Researcher: Let's begin with the two sequences. The target is a protein from Escherichia coli, possibly one domain of it: MESLSERTSTGYQQIHDGIIHLVDSARTETVRSVNALMTATYWEIGRRIVEFEQGGEARAAYGAQLIKRLSKDLSLRYKRGFSAKNLRQMRLFYLFFQHVEFARQCLAN
The starting binder is an antibody Fv, VH and VL, each numbered straight along its own chain: VH: EVQLVESGGGLVQPGGSLRLSCAASGFTISGSLIHWVRQAPGKGLEWVASIFSFPPVISYADSVKGRFTISADTSKNTAYLQMNSLRAEDTAVYYCARSSLLRVGGGLVAAIVYWGQGTLVTVSS VL: DIQMTQSPSSLSASVGDRVTITCRASQSIYNYLAWYQQKPGSAPSLLIYSASSLYSGVPSRFSGSRSGTDFTLTISSLQPEDFATYYCQQDYTASPYTFGQGTKVEIK

In silico complex, binder last:
Amino acid sequence: MESLSERTSTGYQQIHDGIIHLVDSARTETVRSVNALMTATYWEIGRRIVEFEQGGEARAAYGAQLIKRLSKDLSLRYKRGFSAKNLRQMRLFYLFFQHVEFARQCLAN
Amino acid sequence: EVQLVESGGGLVQPGGSLRLSCAASGFTISGSLIHWVRQAPGKGLEWVASIFSFPPVISYADSVKGRFTISADTSKNTAYLQMNSLRAEDTAVYYCARSSLLRVGGGLVAAIVYWGQGTLVTVSS
Amino acid sequence: DIQMTQSPSSLSASVGDRVTITCRASQSIYNYLAWYQQKPGSAPSLLIYSASSLYSGVPSRFSGSRSGTDFTLTISSLQPEDFATYYCQQDYTASPYTFGQGTKVEIK
Repeated sequence: MESLSERTSTGYQQIHDGIIHLVDSARTETVRSVNALMTATYWEIGRRIVEFEQGGEARAAYGAQLIKRLSKDLSLRYKRGFSAKNLRQMRLFYLFFQHVEFARQCLAN
Repeated sequence: EVQLVESGGGLVQPGGSLRLSCAASGFTISGSLIHWVRQAPGKGLEWVASIFSFPPVISYADSVKGRFTISADTSKNTAYLQMNSLRAEDTAVYYCARSSLLRVGGGLVAAIVYWGQGTLVTVSS
Repeated sequence: DIQMTQSPSSLSASVGDRVTITCRASQSIYNYLAWYQQKPGSAPSLLIYSASSLYSGVPSRFSGSRSGTDFTLTISSLQPEDFATYYCQQDYTASPYTFGQGTKVEIK
């Protein structure tokens, strides 16, 4: 049977690698769409954090440390923008806007 | 205790400007969705603007777009509504309001829960 | 934009009456609808969120329901403190958030 530590470690790598793919893809876009795309990216990061936390009791227990670990790893890669405070804000951003496709709304503003 | 206290209302001539303030206590505005909602005398509620501080997401009602600016100063825990090019139809009580996350089954939904007492803006010649 | 059409615009009722207020959305908003009570001189207060969930501290005589795009606020036995104006509000789109025009409940 998969141990609690092994399950949460595998799940962490999946969310970690997924977020890196998302950020790298967003940052290769043209300058005129960067702000809207980064806002949609922050929404998607928040969604992935929340869904990871909802992925069972083992993930819920690990979720108290998820943001801290993501902040450390993402800050090593990207240097700025991924503090624990900012990741908590992205999580809240998704929760306040979870039924709205944010890319379209952000472009309308 | 969560509180929102509006200030800055008053009498102003058409074409004039006012800045409304919404001082928050009992929570931080940096993790909150903040709204301005107005109510003309004897009329219903009209949403005016909303702000989420990071990522910065700001939206406006069409009736105020280009004339009003919502902002927040997280170091002062205060939101603002800068109102320019004021018109008679902008006469209203302006409420500052905050959404909260409320439980529904196994998830969360947003709803506006906390309201200030409002500040009156009168635009008259 | 999502239009919220609230009816009636006013009604007169007696203490103990069952009161029903309806709100229709111009498109599907699923369950993203809230009901607010406002007394003269005061800010609105939340009664119902997510179409049918009772906010903490709100008396159980208040209830909300949904049928498609039609939403109903019911007060099962009107009390003296329930004479107020009631608004529905959709929270499905964030720009604009849209209120119904209000229903004033008055003493008969």
Where on the target does it sit?

Modeller: On a mostly greasy helical surface with a loop beside it. The helices offer Leu92, Phe93, Leu95 and Phe96, with Tyr42 and Met90 nearby and a polar edge of Lys85, Asn86 and Gln89. The loop adds Phe97, Gln98, His99, Val100 and Phe102. VH covers most of the helical part, while VL reaches Phe97 and His99. All of this is computed, not measured: structures come from a prediction model, and each effect from comparing its interface scores.

Researcher: The first mutant is VH S30Q/L101F. In the starting design, Ser30 makes a backbone hydrogen bond to target Gln89, and Leu101 packs against target Leu95 and Phe96. Any predicted binding benefit from the two swaps?

Modeller: None. The pair is a predicted liability, so the starting design stays the current lead. Gln30 now hydrogen-bonds to target Lys85, and neighbouring VH Gly31 takes over the backbone bond to Gln89. Phe101 touches the same two residues as Leu101 did. VH Leu108 loses its packing on Leu95, but the contacts don't clearly explain the drop.

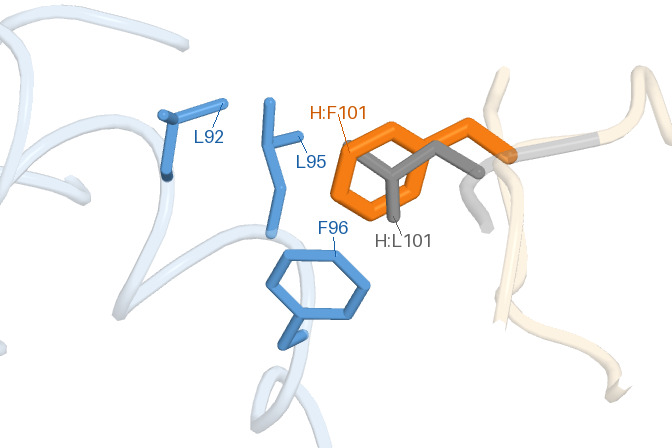
Close-up of VH L101F, old side chain gray and new one orange, with target Leu92, Leu95 and Phe96 in blue. Each close-up shows one of several predicted models, with close polar atoms joined by dashes; the text goes by what most predictions agree on, which may be fewer bonds.

Researcher: Next is VH G31T/F54M/V57Y. Gly31 only grazes the target. Phe54 packs on Tyr42, Asn86, Gln89 and Met90, and Val57 on Phe93, Phe97 and Phe102. Is this mutant predicted to bind the target worse?

Modeller: No, better, and it becomes the current lead. Thr31 now packs on Gln89. Met54 keeps most of Phe54's contacts and adds a backbone hydrogen bond to Gln89. Tyr57 meets the same three phenylalanines as Val57, and its larger aromatic ring probably suits them. The three swaps came together, though, so none can claim the gain.

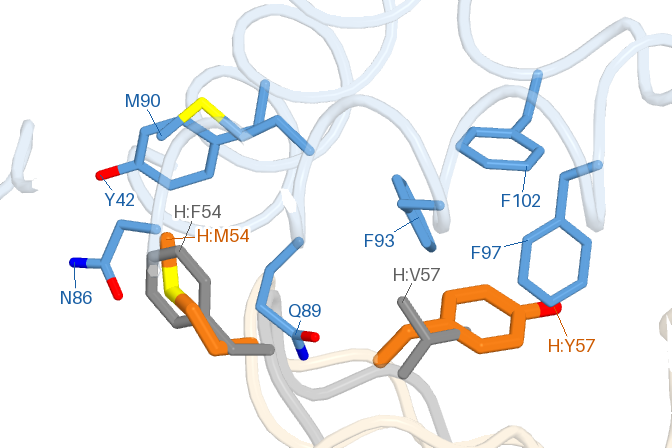
Close-up of VH F54M and V57Y, with target Tyr42, Asn86, Gln89, Met90, Phe93, Phe97 and Phe102.

Researcher: Now VH T31L/A110W. Thr31 packs on target Gln89, and Ala110 sits against target Phe96. Could you say whether the binder is predicted to attach better than before?

Modeller: It is predicted to attach far less well, so the current lead stays. The model no longer places the binder with any confidence, which leaves no new contacts to read. One possible reason is bulk: tryptophan is much larger than the alanine it replaces. The leucine swap could equally be involved.

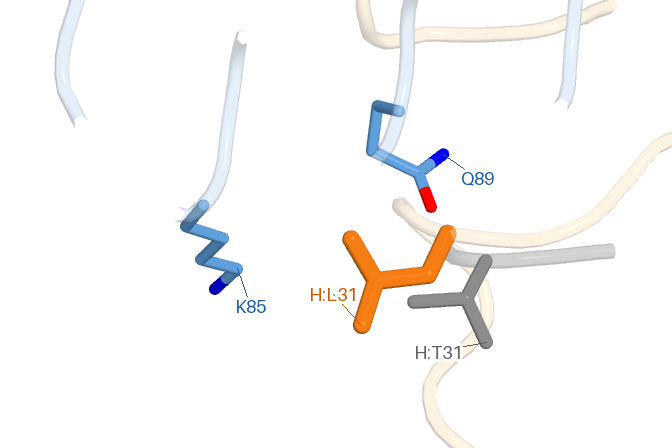
Close-up of VH T31L, with target Lys85 and Gln89.

Researcher: VH F52L/Y57E comes with VL Y92G. Phe52 packs on target Leu92, Phe93 and Phe96, and Tyr57 on Phe93, Phe97 and Phe102. VL Tyr92 packs on His99 and gives it a backbone hydrogen bond. Is predicted binding diminished in this mutant?

Modeller: Yes, greatly diminished, and the current lead is unchanged. Again there is no trustworthy placement to inspect. The likely problem is that two aromatic rings disappear and a negative charge arrives among phenylalanines, but the three effects can't be separated.

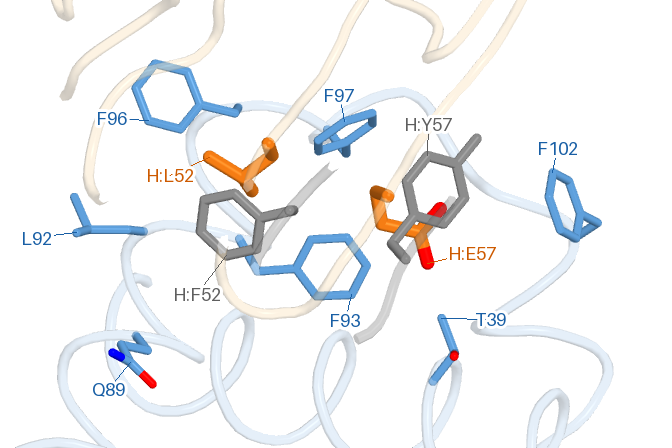
Close-up of VH Y57E and F52L, with target Thr39, Gln89, Leu92, Phe93, Phe96, Phe97 and Phe102.

Researcher: What about VH L33F with VL Y97F? VH Leu33 packs on target Phe96 and Phe97, while VL Tyr97 makes only marginal contact with target Phe97. Any predicted benefit?

Modeller: No, a predicted loss, so the current lead stays. VH Phe33 still packs on the same two target residues. VL Phe97 has no lasting contact, but its predecessor had little to lose. The contact list doesn't explain the result.

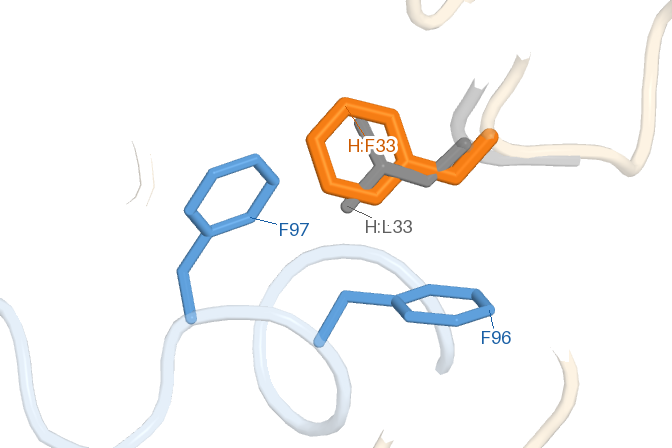
Close-up of VH L33F, with target Phe96 and Phe97.

Researcher: VH L33F returns, this time with VH L108Y. Leu33 has the contacts just described, and Leu108 gives target Gln98 a backbone hydrogen bond. Is this mutant predicted to bind worse?

Modeller: Yes, worse, and the current lead holds. Phe33 again keeps Leu33's contacts, and Tyr108 keeps the backbone bond. What goes missing is Ser30's backbone hydrogen bond to Gln89, which may contribute. L33F is now in two losing pairs, which raises suspicion without proving anything.

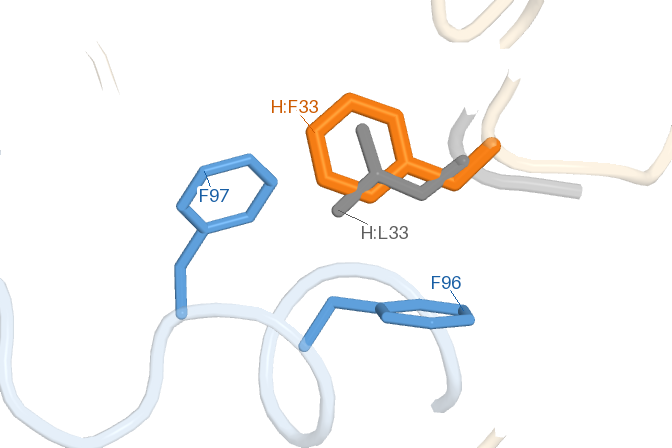
Close-up of VH L33F in the pairing with L108Y, with target Phe96 and Phe97.

Researcher: Then VH S30D/M54F. Ser30 has its backbone bond to Gln89. Met54 packs on Tyr42, Asn86 and Gln89, with a backbone bond to Gln89 as well. Is the binder predicted to attach better than before?

Modeller: Yes, better, and this mutant is the new current lead. Asp30 keeps the backbone bond and adds a salt bridge to target Lys85, a sensible match of opposite charges. Phe54, the starting residue restored, packs on Tyr42, Asn86 and Met90 and keeps its backbone bond. Thr31 no longer packs on Gln89. The salt bridge is the most visible gain, but the two swaps aren't tested apart.

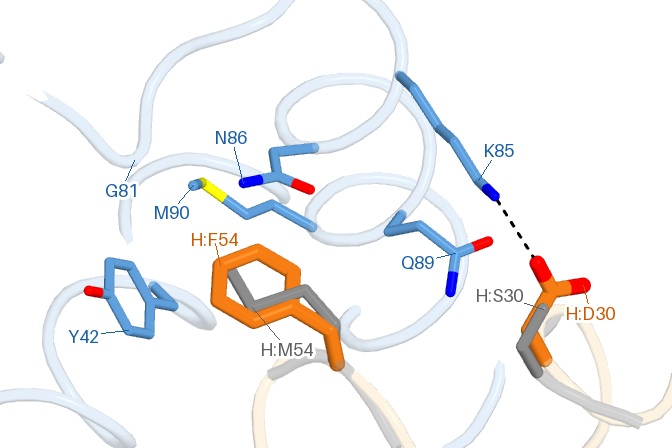
Close-up of VH M54F and S30D, with target Tyr42, Gly81, Lys85, Asn86, Gln89 and Met90.

Researcher: VH D30Q/P55H/P56A changes three neighbouring contacts. Asp30 has the salt bridge to Lys85 and the backbone bond to Gln89. Pro55 packs on Tyr42, Gln89, Met90 and Phe93, and Pro56 makes a backbone bond to Thr39. Is predicted binding diminished?

Modeller: Yes, severely, so the current lead stays. Gln30 keeps only a hydrogen bond to Lys85, His55 touches only Tyr42, and Ala56 makes no stable contact. Phe54 also loses its backbone bond to Gln89. The broad loss of contacts fits the result, and no single swap can be blamed.

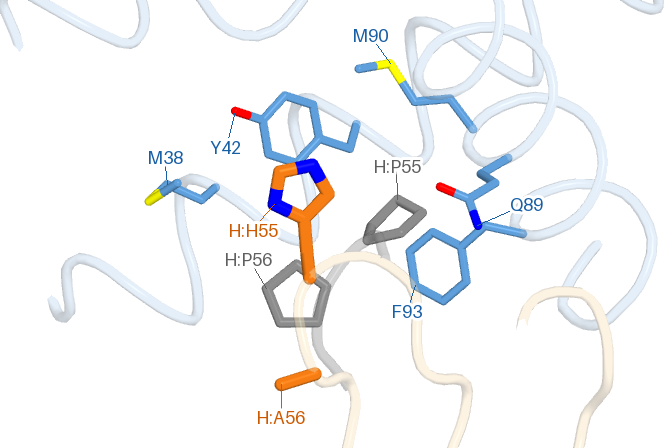
Close-up of VH P55H and P56A, with target Met38, Tyr42, Gln89, Met90 and Phe93.

Researcher: Consider VH P55E/A110L with VL A94I. Pro55 has the four contacts just listed, VH Ala110 packs on Phe96, and VL Ala94 packs on target Phe97. Any predicted benefit?

Modeller: None; it is a heavy predicted liability, and the current lead remains. The model can't settle on a binding arrangement. A charged glutamate replacing a proline that packs partly on greasy residues is a plausible culprit, though the other two swaps may share the blame.

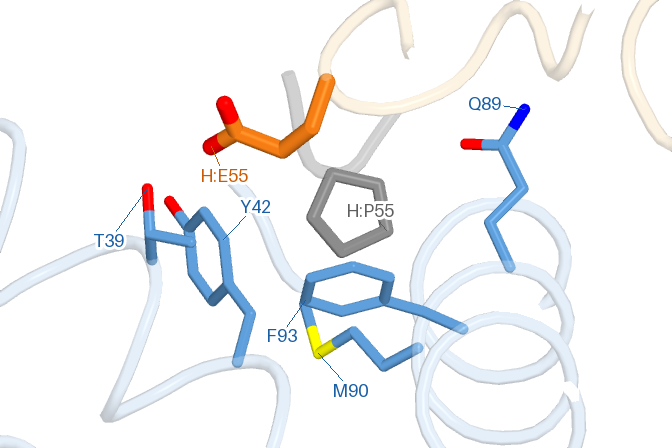
Close-up of VH P55E, with target Thr39, Tyr42, Gln89, Met90 and Phe93.

Researcher: Now VH T31G with VL A94P. Thr31 packs on target Leu92, and VL Ala94 on target Phe97. Is this mutant predicted to bind worse?

Modeller: No, better, and it takes over as the current lead. VL Pro94 holds Phe97 and also reaches Val100, probably because it offers more nonpolar surface than alanine. Gly31, the starting residue again, makes only slight contact. Asp30 now bonds to Gln89 through its side chain instead of its backbone, and Pro56 gains packing on Tyr42. The credit remains shared.

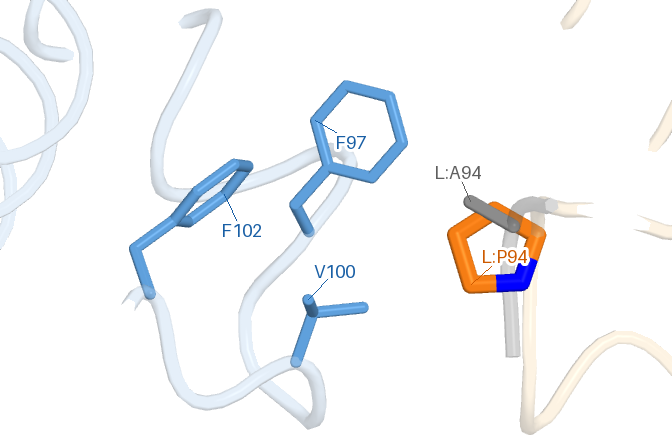
Close-up of VL A94P, with target Phe97, Val100 and Phe102.

Researcher: Next, VH F54L/Y57M. Phe54 packs on Tyr42, Asn86 and Met90, with its backbone bond to Gln89, and Tyr57 packs on Phe93, Phe97 and Phe102. Does the model expect better attachment than before?

Modeller: No, it expects weaker attachment, and the current lead stays. Leu54 keeps the backbone bond but trades Met90 for Gln89. Met57 loses Phe102. Pro56 also drops its backbone bond to Thr39, although Ser53 gains a hydrogen bond to Gln89. Losing two aromatic rings at a phenylalanine-rich site is a likely reason.

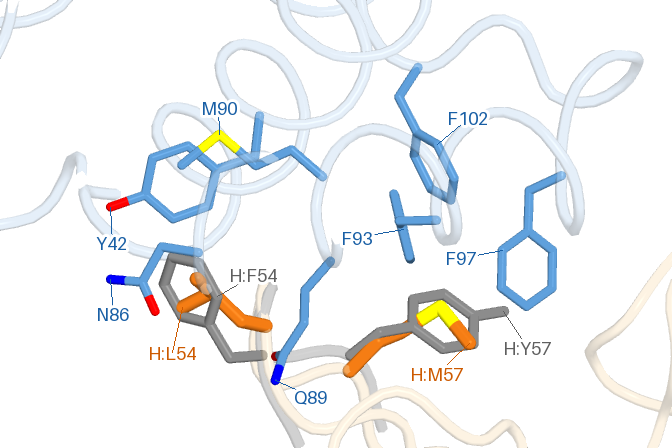
Close-up of VH F54L and Y57M, with target Tyr42, Asn86, Gln89, Met90, Phe93, Phe97 and Phe102.

Researcher: VH A110V is joined by VL Y32S/P94D. VH Ala110 packs on Phe96, VL Tyr32 on His99, and VL Pro94 on Phe97 and Val100. Is predicted binding diminished?

Modeller: Yes, diminished, so the current lead is kept. VH Val110 still packs on Phe96, but VL Ser32 loses steady contact and VL Asp94 merely brushes Val100. Small polar and charged side chains probably replace the lost nonpolar contact poorly. The two VL swaps aren't separated.

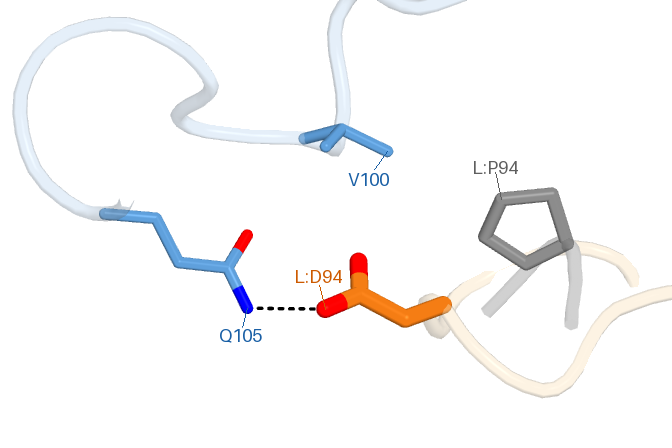
Close-up of VL P94D, the old binder laid onto the new pose, with target Val100 and Gln105.

Researcher: How about VH L33F/P55Y? Leu33 packs on Phe96 and Phe97, and Pro55 on Tyr42, Gln89, Met90 and Phe93. Any predicted benefit?

Modeller: No, a large predicted loss, and the current lead stands. Phe33 keeps its contacts. Tyr55 turns to Asn35, Met38 and Tyr42, with a hydrogen bond to Asn35, and gives up the other three. The backbone bonds from Phe54 to Gln89 and from Pro56 to Thr39 vanish too. Tyrosine's size may disturb this stretch, but L33F is a possible contributor.

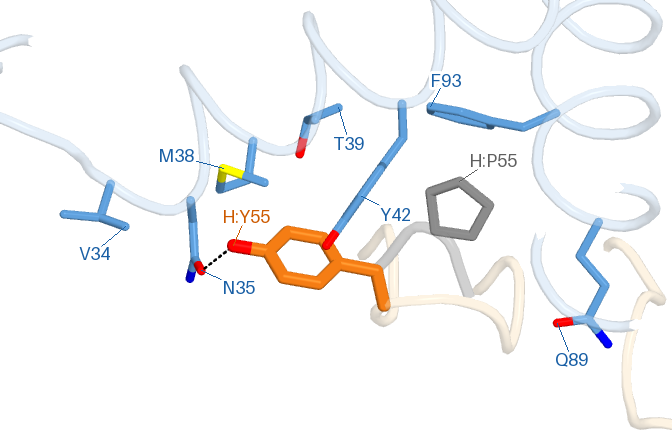
Close-up of VH P55Y, with target Val34, Asn35, Met38, Thr39, Tyr42, Gln89 and Phe93.

Researcher: VH P55I/Y57P/L108S touches three familiar positions: Pro55 with its four contacts, Tyr57 on its three phenylalanines, and Leu108 with its backbone bond to Gln98. Is the mutant predicted to bind worse?

Modeller: Yes, worse, leaving the current lead in place. Ile55 packs on Thr39, Tyr42 and Phe93, while Pro57 has no stable contact. Ser108 keeps the backbone bond, but those from Phe54 and Pro56 are lost again. Losing the aromatic ring at 57 is a likely part of the cost.

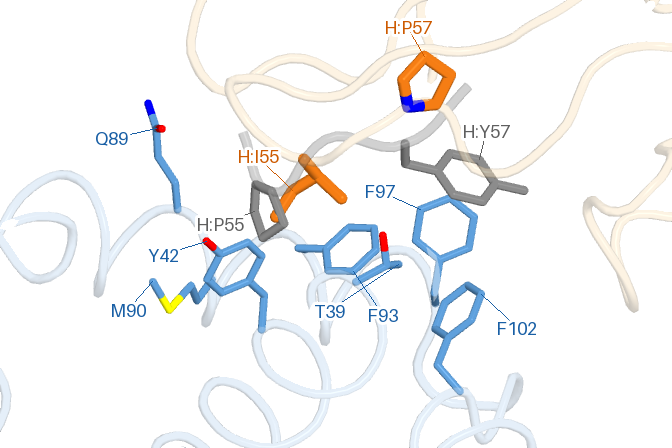
Close-up of VH P55I and Y57P, with target Thr39, Tyr42, Gln89, Met90, Phe93, Phe97 and Phe102.

Researcher: And VH F54W with VL Y92W? Phe54 packs on Tyr42, Asn86 and Met90 and has its backbone bond to Gln89. VL Tyr92 packs on His99 and gives it a backbone bond. Is attachment predicted to improve?

Modeller: No, it stays about as before, so the current lead is kept. Both tryptophans reproduce the listed contacts, and only Pro56's packing on Tyr42 is lost. Aromatic for aromatic seems an even trade here.

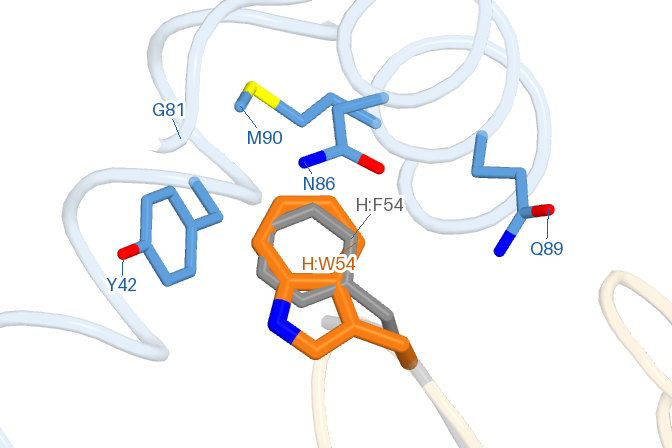
Close-up of VH F54W, with target Tyr42, Gly81, Asn86, Gln89 and Met90.

Researcher: So which design is best overall?

Modeller: The one that gained VH T31G and VL A94P. Relative to the start it carries VH S30D/V57Y and VL A94P, and it is predicted to bind far better, with moderate confidence in the interface. Whether it really binds is unknown. Its sequence is: VH: EVQLVESGGGLVQPGGSLRLSCAASGFTIDGSLIHWVRQAPGKGLEWVASIFSFPPYISYADSVKGRFTISADTSKNTAYLQMNSLRAEDTAVYYCARSSLLRVGGGLVAAIVYWGQGTLVTVSS VL: DIQMTQSPSSLSASVGDRVTITCRASQSIYNYLAWYQQKPGSAPSLLIYSASSLYSGVPSRFSGSRSGTDFTLTISSLQPEDFATYYCQQDYTPSPYTFGQGTKVEIK

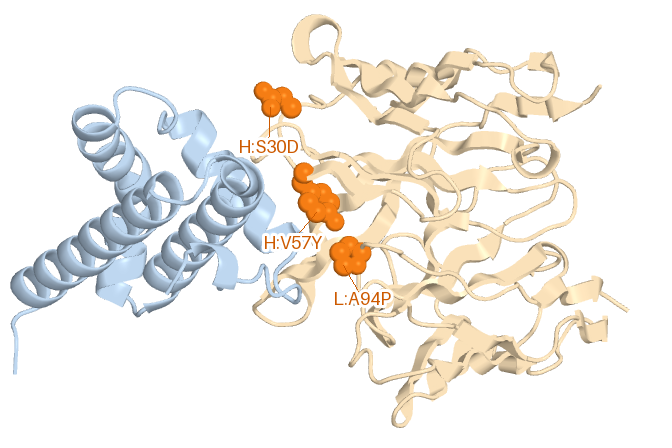
The whole final complex, target pale blue and binder pale orange, with side chains that differ from the start as orange spheres.

Researcher: What does this target want from a binder?

Modeller: The predictions favor aromatic side chains over its phenylalanine-rich surface. At VH 57, tyrosine arrives with a gain, while glutamate, methionine and proline all appear in losing groups. VH 54 accepts phenylalanine or tryptophan, and methionine also features in a gain; leucine appears only in a losing pair. Phe52 is best kept.

VH 30 favors aspartate, which can pair with Lys85; glutamine there loses both times, always in company. VH 55 favors proline: histidine, glutamate, tyrosine and isoleucine all sit in losing groups. Leu33 looks better than phenylalanine, and Ala110 better than larger residues, though neither position is tested alone.

On VL, keep an aromatic at 92 and Tyr32 against His99, and a compact nonpolar proline at 94 near Phe97 and Val100. Above all, avoid putting negative charge against the greasy patch, and remember that most of these lessons come from combined swaps.